Researcher: How does a nanobody grip strands where greasy side chains lie among charges and backbone groups that water would readily satisfy? The target is a cupin from Actinomycetota, possibly one domain of a larger protein.

Target: MSKTEVEIRAVFKAEGLVPHSWSNGAGVRYGPHEHPYHKVLYCVEGSITFHTDQGDIKLSAGDRLDLAPETRHAATVGPTGVACLEAARPVR

Starting nanobody: EVQLVESGGGLVQAGGSLRLFCAASGFTVSDHSMAWLRQAPGKRREWVALIFRTGRINYADSVKDRFTISRDNAKNTVSLQMNSLKPEDTAIYFCARDFLSPYALWGQGTQVTVSS

A model of the two together, with the target as the first chain:
């Protein structure tokens, strides 16, 4: 487990969240969608670009993105792939 | 109480420069993603510069190489240096904390007007 991943898992633990990991290969696209929950996402390795109504946001290892419930987003995996840790925070 | 206060907007001629400041209170800027966004009349609000907690920076293509975001942790401020300004840069500029998060925090905005 990388030093970056260890630190990220500690953040999730401190926030009371249990993340799940996922990864994908270069150039994989995720179509537009939204979720009814607060998405907490960290990029652990590689990069991924999120396409939002307010512009594209590129995450690299160590970077975090929080998406409010019902935030429409799509994504494109970077040229070397991506590994992420993600959790859903319940809406209060 | 948490808040963001922008300053430094104004009227400037094309080709000129301007520096915007964002003072944060009630939280530490380096614990969050901080961004500058802008909204021109009749246009959607768009981000122009983003600095992550890690210090890594993103710029929108339209401002790359002209704008520089920086963070001063000692003063708890974020700034935007805007060089080679164009009339198309005319907008209200907002400082925001975690702007896509449910806990996003927004300043009141500061007007930047670039005359030809």
């Amino acid at each position: 487990m990388s030093k970056t991943e260890v630190e990220i898992r500690a953040v999730f633990k401190a926030e009371g969240l249990v993340p799940h990991s996922w990864s994908n290969g270069a150039g994989v696209r995720y179509g537009p969608h939204e979720h009814p929950y607060h998405k907490v996402l960290y990029c652990v390795e590689g990069s991924i670009t999120f396409h939002t109504d307010q512009g594209d946001i590129k995450l690299s290892a160590g970077d975090r993105l929080d998406l409010a419930p019902e935030t429409r987003h799509a994504a494109t995996v970077g040229p070397t792939g991506v590994a992420c840790l993600e959790a859903a925070r319940p809406v209060r | 109480e948490v808040q963001l206060v922008e300053s430094g907007g104004g009227l400037v001629q094309a080709g000129g420069s301007l520096r915007l400041f964002c003072a944060a209170s009630g939280f530490t800027v380096s614990d969050h993603s901080m961004a500058w966004l802008r909204q021109a009349p009749g246009k959607r609000r768009e981000w122009v510069a983003l600095i992550f907690r890690t210090g890594r920076i993103n710029y929108a293509d339209s401002v790359k190489d002209r704008f520089t975001i920086s963070r001063d942790n000692a003063k708890n401020t974020v700034s935007l240096q805007m060089n080679s300004l164009k009339p198309e840069d005319t907008a209200i500029y907002f400082c925001a904390r975690d702007f896509l998060s449910p806990y996003a925090l927004w300043g009141q905005g500061t007007q930047v007007t670039v005359s030809s």

Modeller: It has to repay the displaced water with close packing and well-placed polar partners. All structures and outcomes here are computed, not measured. Numbering runs sequentially along each chain, without an antibody scheme, and every change is in the binder.

Researcher: What does Pro102Tyr do in CDR3?

Modeller: The modelled interface improves, so Tyr102 is carried forward. Proline packs on the target's His38, Ala68 and Pro69. Tyrosine keeps all three and reaches Val91 too, so its larger ring probably helps by covering more surface.

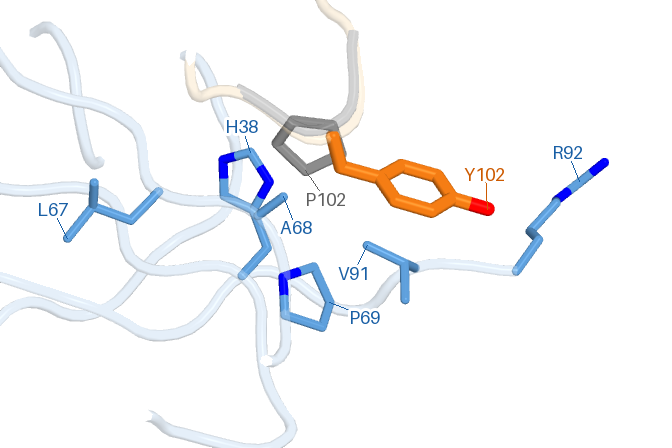
Pro102Tyr near target His38, Ala68, Pro69 and Val91, with the old side chain gray, the new one orange and target residues blue. Each close-up shows one of several predicted models, with close polar atoms joined by dashes; a bond that most other predictions lack is treated as absent in the text.

Researcher: And Leu100Ile, in the same loop?

Modeller: The modelled interface deteriorates sharply. Leucine packs on target Thr52 and Leu67 and makes a backbone hydrogen bond with Ala68. With isoleucine, no reliable binding arrangement emerges. Branching nearer the backbone may disturb that close fit.

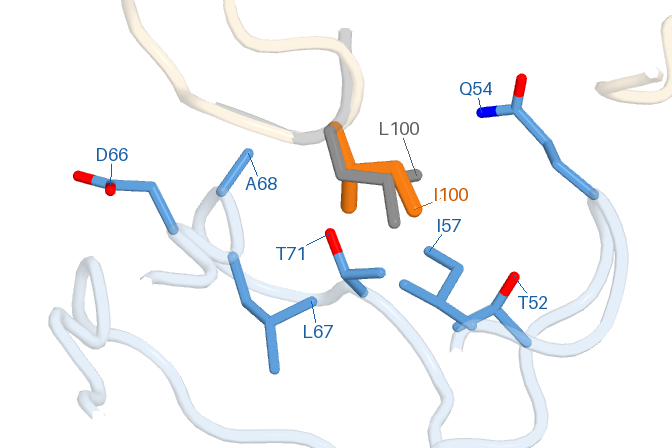
Leu100Ile near target Thr52, Leu67 and Ala68.

Researcher: Next door, Ser101Met?

Modeller: It brings a large deterioration in the modelled interface. Serine rests against target Asp66, while the methionine variant cannot be placed with confidence. There may be too little room for a long side chain.

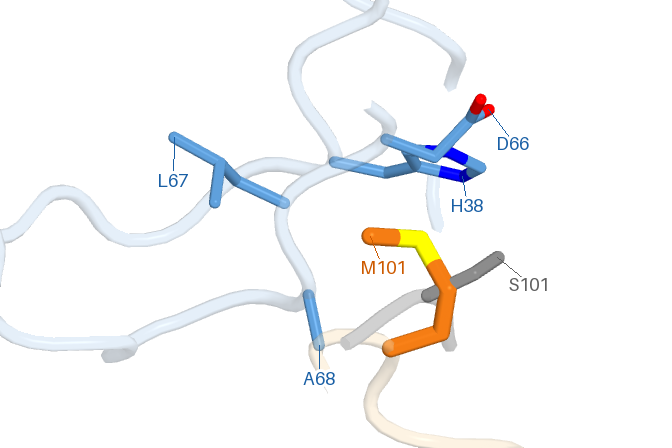
Ser101Met near target Asp66, Leu67 and Ala68.

Researcher: What about Leu100Arg/Tyr102His together?

Modeller: The modelled interface is much worse, and the docking becomes uncertain. Arginine brings charge where leucine meets target Leu67, and histidine offers a smaller ring where tyrosine reaches Val91. Either could be responsible.

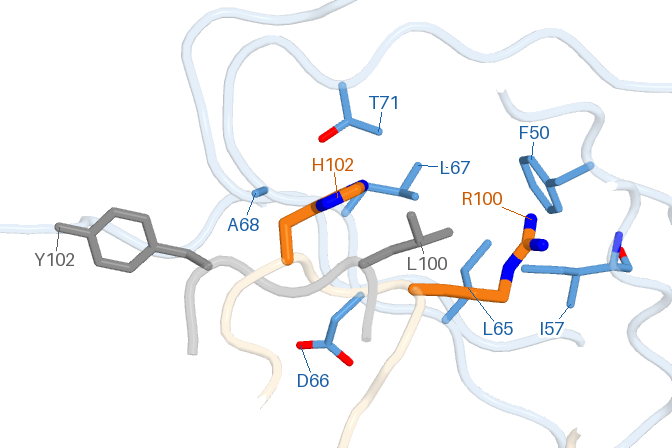
Leu100Arg/Tyr102His overlaid on the earlier design's pose, near target Ile57, Leu67 and Ala68.

Researcher: How does Asn58Ile fare in CDR2?

Modeller: It improves the modelled interface and joins Tyr102 in the best design so far. Asparagine's hydrogen bond to the backbone of target Lys58 gives way to packing on Ile57, and binder Arg56 loses its packing against target Asp63. The new hydrophobic contact apparently outweighs both losses.

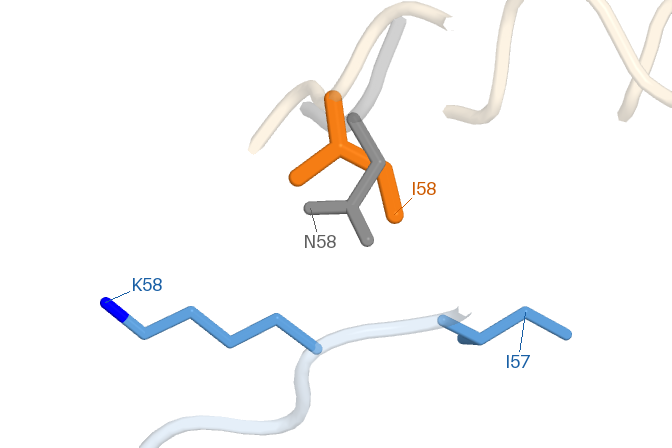
Asn58Ile beside target Ile57 and Lys58.

Researcher: Back in CDR3, Ser101Arg?

Modeller: A steep deterioration of the modelled interface follows. Ser101 now shares a backbone hydrogen bond with target Asp66. Arginine could in principle pair with that acid, yet it yields no dependable placement. As with methionine, size may be the obstacle.

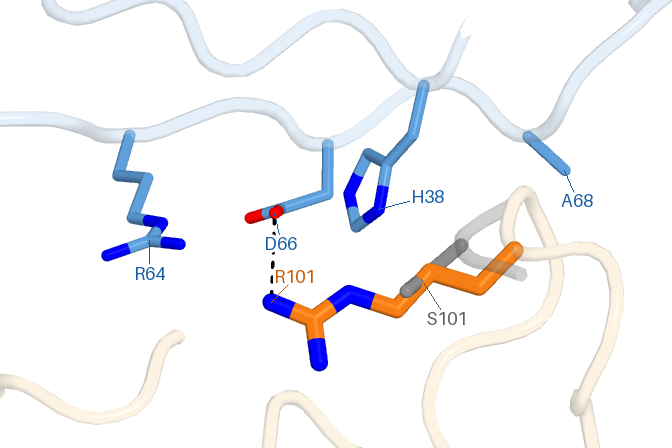
Ser101Arg near target His38, Arg64 and Asp66.

Researcher: What happens with Arg53Trp in CDR2?

Modeller: The modelled interface deteriorates. Arginine packs on target Arg64 despite their like charges. Tryptophan instead touches Tyr42 and hydrogen-bonds to the backbone of Gly62. Removing a repulsion sounds helpful, so these contacts don't readily explain the loss.

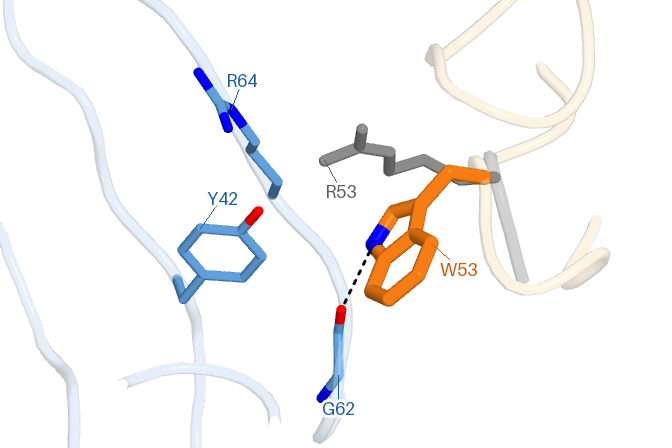
Arg53Trp near target Tyr42, Gly62 and Arg64.

Researcher: And Phe99Lys in CDR3?

Modeller: That makes the modelled interface far worse. Phenylalanine lies against target Gln54 and Ile57, whereas lysine leaves the complex without a convincing arrangement. A flexible, charged chain is probably poor cover for Ile57.

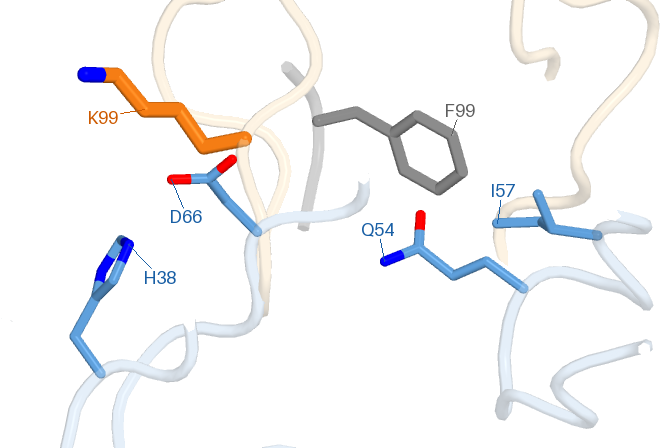
Phe99Lys overlaid on the earlier design's pose, near target Gln54 and Ile57.

Researcher: What does Leu100Ile do now that Ile58 is present?

Modeller: Again the modelled interface deteriorates severely. Leucine's contacts with target Thr52, Leu67 and Ala68 give way to an uncertain placement, suggesting that shape matters here as well as hydrophobicity.

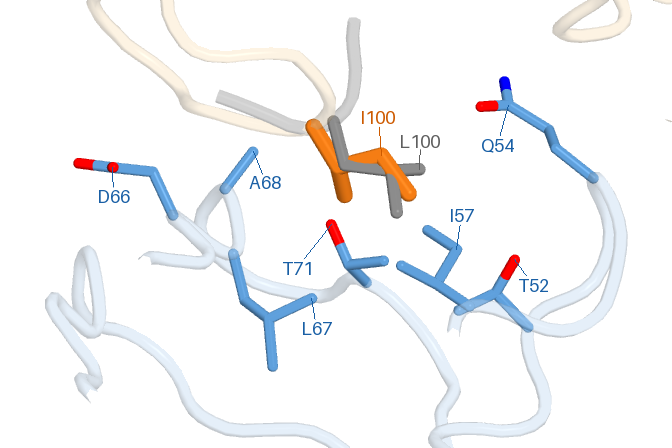
Leu100Ile among target Thr52, Ile57, Leu67 and Ala68.

Researcher: Further along CDR3, Tyr103Asn?

Modeller: The result is a poorer modelled interface. Tyrosine packs on target His38 and Arg89, but asparagine makes no lasting contact. It is probably too short to replace the ring.

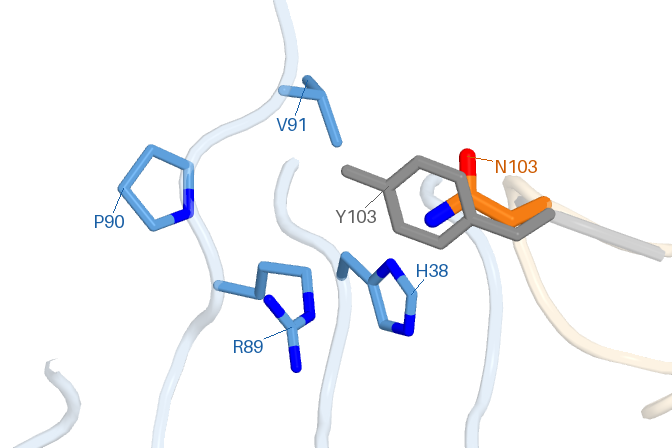
Tyr103Asn near target His38 and Arg89.

Researcher: Does Phe52Arg alter things in CDR2?

Modeller: The modelled interface deteriorates greatly. Phenylalanine spans target Ile57, Leu59 and Asp63, and with arginine no trustworthy docking appears. Any attraction to the acid seemingly cannot replace the ring's fit against two hydrophobic residues.

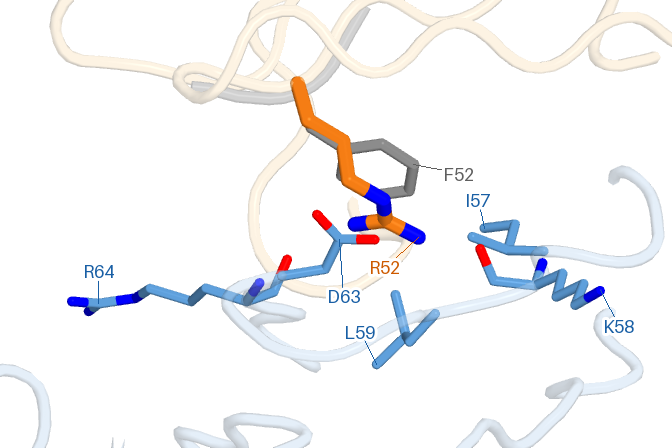
Phe52Arg overlaid on the earlier design's pose, near target Ile57, Leu59 and Asp63.

Researcher: And Thr54Val, in that loop too?

Modeller: The modelled interface holds about level, and Thr54 stays. Threonine hydrogen-bonds to target Asp63, while the similarly shaped valine packs on Gly62. The hydroxyl therefore looks dispensable.

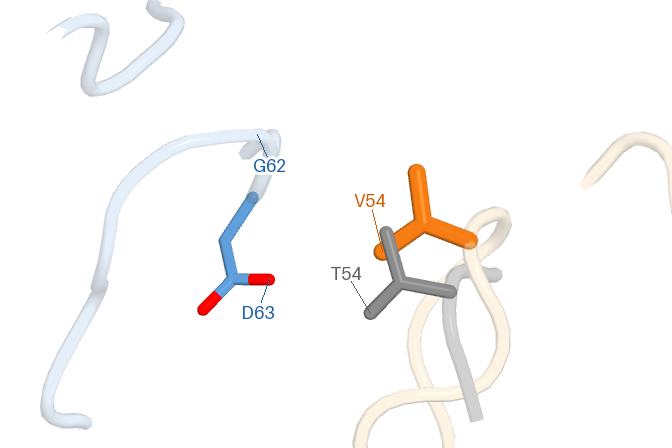
Thr54Val beside target Gly62 and Asp63.

Researcher: What about nearby Arg56Asn?

Modeller: Here the modelled interface suffers a large deterioration. Arginine forms a salt bridge with target Asp63, hydrogen-bonds to the backbone of Lys58 and packs on Ser60. Asparagine touches and hydrogen-bonds to Asp63 alone, so both reach and charge probably matter.

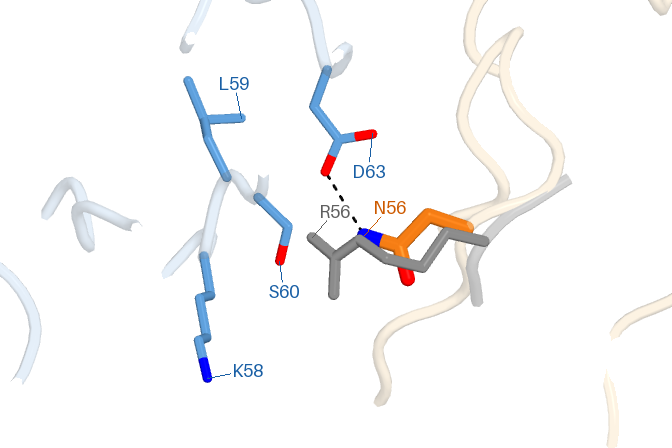
Arg56Asn near target Lys58, Ser60 and Asp63.

Researcher: How does Phe52Leu compare with the best design so far?

Modeller: Its modelled interface is far poorer, with no reliable placement. Leucine is hydrophobic, but may lack the broad, flat surface that bridges target Ile57, Leu59 and Asp63.

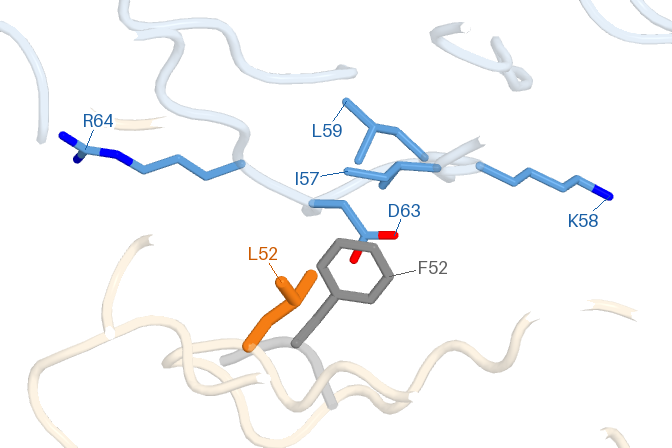
Phe52Leu near target Ile57, Leu59 and Asp63.

Researcher: And Phe52Tyr?

Modeller: This also causes the modelled interface to deteriorate sharply, leaving the docking unresolved. The ring survives, but its added hydroxyl may be crowded or stripped of water. The patch around target Ile57 and Leu59 seems to need phenylalanine's particular fit.

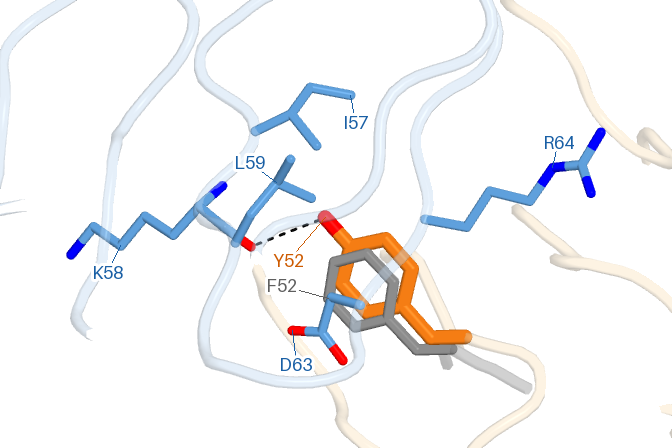
Phe52Tyr near target Ile57, Leu59 and Asp63.

Researcher: What does Leu50Tyr do in CDR2?

Modeller: The modelled interface gets much worse. Leu50 touches target Ile57 in the starting design but has no steady contact by this step. Tyrosine gives no credible arrangement, perhaps because its bulk crowds neighbouring residues.

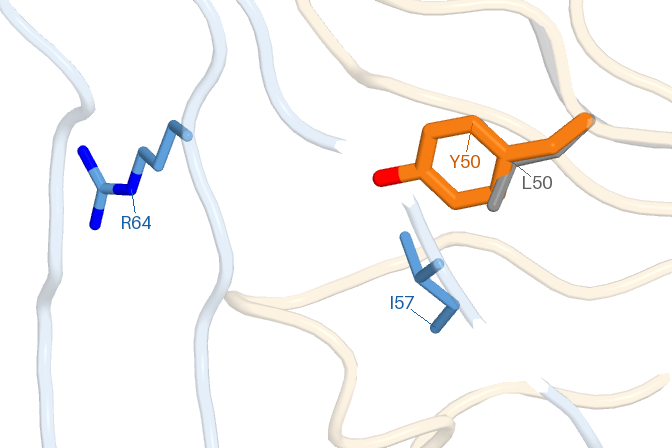
Leu50Tyr overlaid on the earlier design's pose, near target Ile57 and Arg64.

Researcher: And Phe52Leu/Tyr102Phe, across both loops?

Modeller: The deterioration in the modelled interface is large, and the placement is uncertain. The pair removes the ring against target Ile57 and Leu59, and the hydroxyl from the ring by His38 and Val91. Phe52Leu alone is already very damaging, so this says little about Phe102.

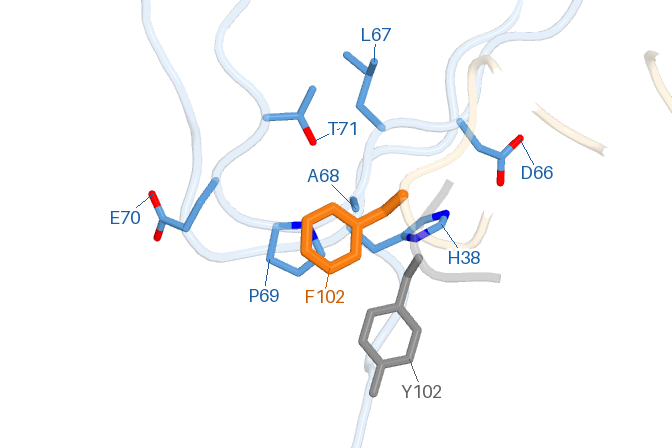
Tyr102Phe overlaid on the earlier design's pose, near target His38, Ala68 and Pro69.

Researcher: What comes of Leu50Ile/Ile58Gln in CDR2?

Modeller: The modelled interface improves, and both changes are kept. Ile50 packs on target Ile57, where leucine had no steady hold. Gln58 retains isoleucine's packing on Ile57, adds contact with target Lys58 and hydrogen-bonds to the backbones of Asp56 and Lys58. This step alone cannot divide the credit.

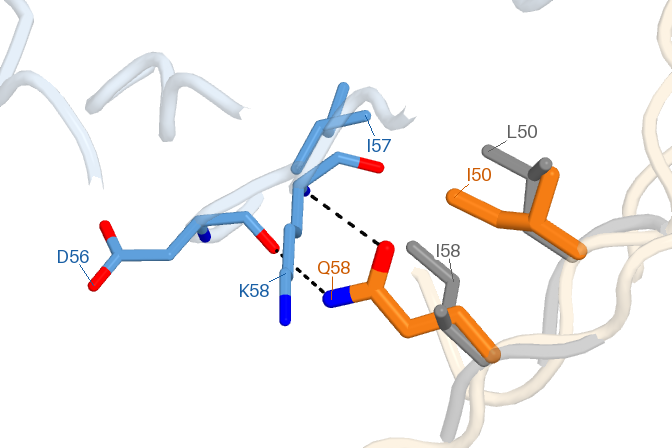
Leu50Ile/Ile58Gln beside target Asp56, Ile57 and Lys58.

Researcher: And Ile50Leu, leaving Gln58 in place?

Modeller: The modelled interface deteriorates heavily. Leucine only grazes target Ile57, and the nanobody shifts position. Ile50 thus matters alongside Gln58, perhaps by steadying the arrangement that lets glutamine reach the strand.

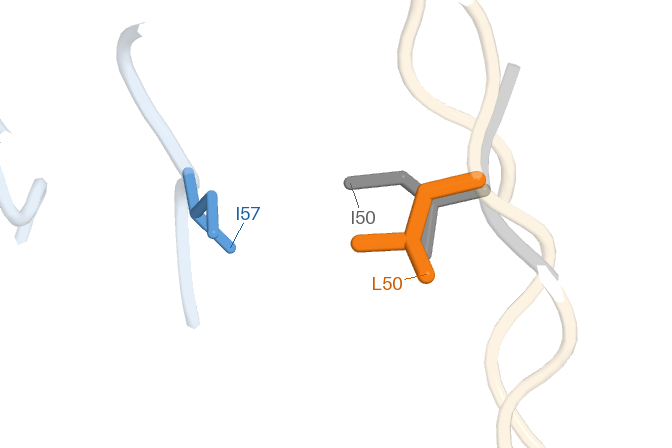
Ile50Leu beside target Ile57.

Researcher: Which design comes out best overall?

Modeller: The one carrying Leu50Ile/Asn58Gln/Pro102Tyr. Its modelled interface is much improved over the start and is predicted with confidence.

Final nanobody: EVQLVESGGGLVQAGGSLRLFCAASGFTVSDHSMAWLRQAPGKRREWVAIIFRTGRIQYADSVKDRFTISRDNAKNTVSLQMNSLKPEDTAIYFCARDFLSYYALWGQGTQVTVSS

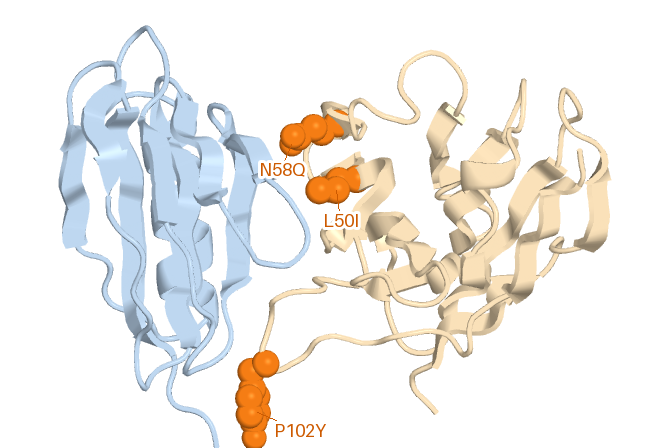
The final complex, with the target pale blue, the binder pale orange and side chains that differ from the start as orange spheres.

Researcher: So what does this target want from a binder?

Modeller: The predictions favor closely fitted hydrophobic cover for target Ile57, from binder Ile50, Phe52 and Phe99. Polar partners flank it: Gln58, together with Ile50, for the strand's exposed backbone, and a long, positive Arg56 for target Asp63. Framework Trp47 also packs on that strand, and Arg44 forms a salt bridge with target Asp53, though neither is varied.

In CDR3, they favor Leu100 against target Leu67, a small Ser101 beside Asp66, and tyrosines at binder positions 102 and 103 around target His38. Binder position 54 accepts threonine or valine, and arginine is preferred to tryptophan at 53.

They argue against charge at binder positions 52 and 99, bulk at 50 and 101, and shortening 56 or 103. Even conservative swaps at 50, 52 and 100 carry a large predicted cost.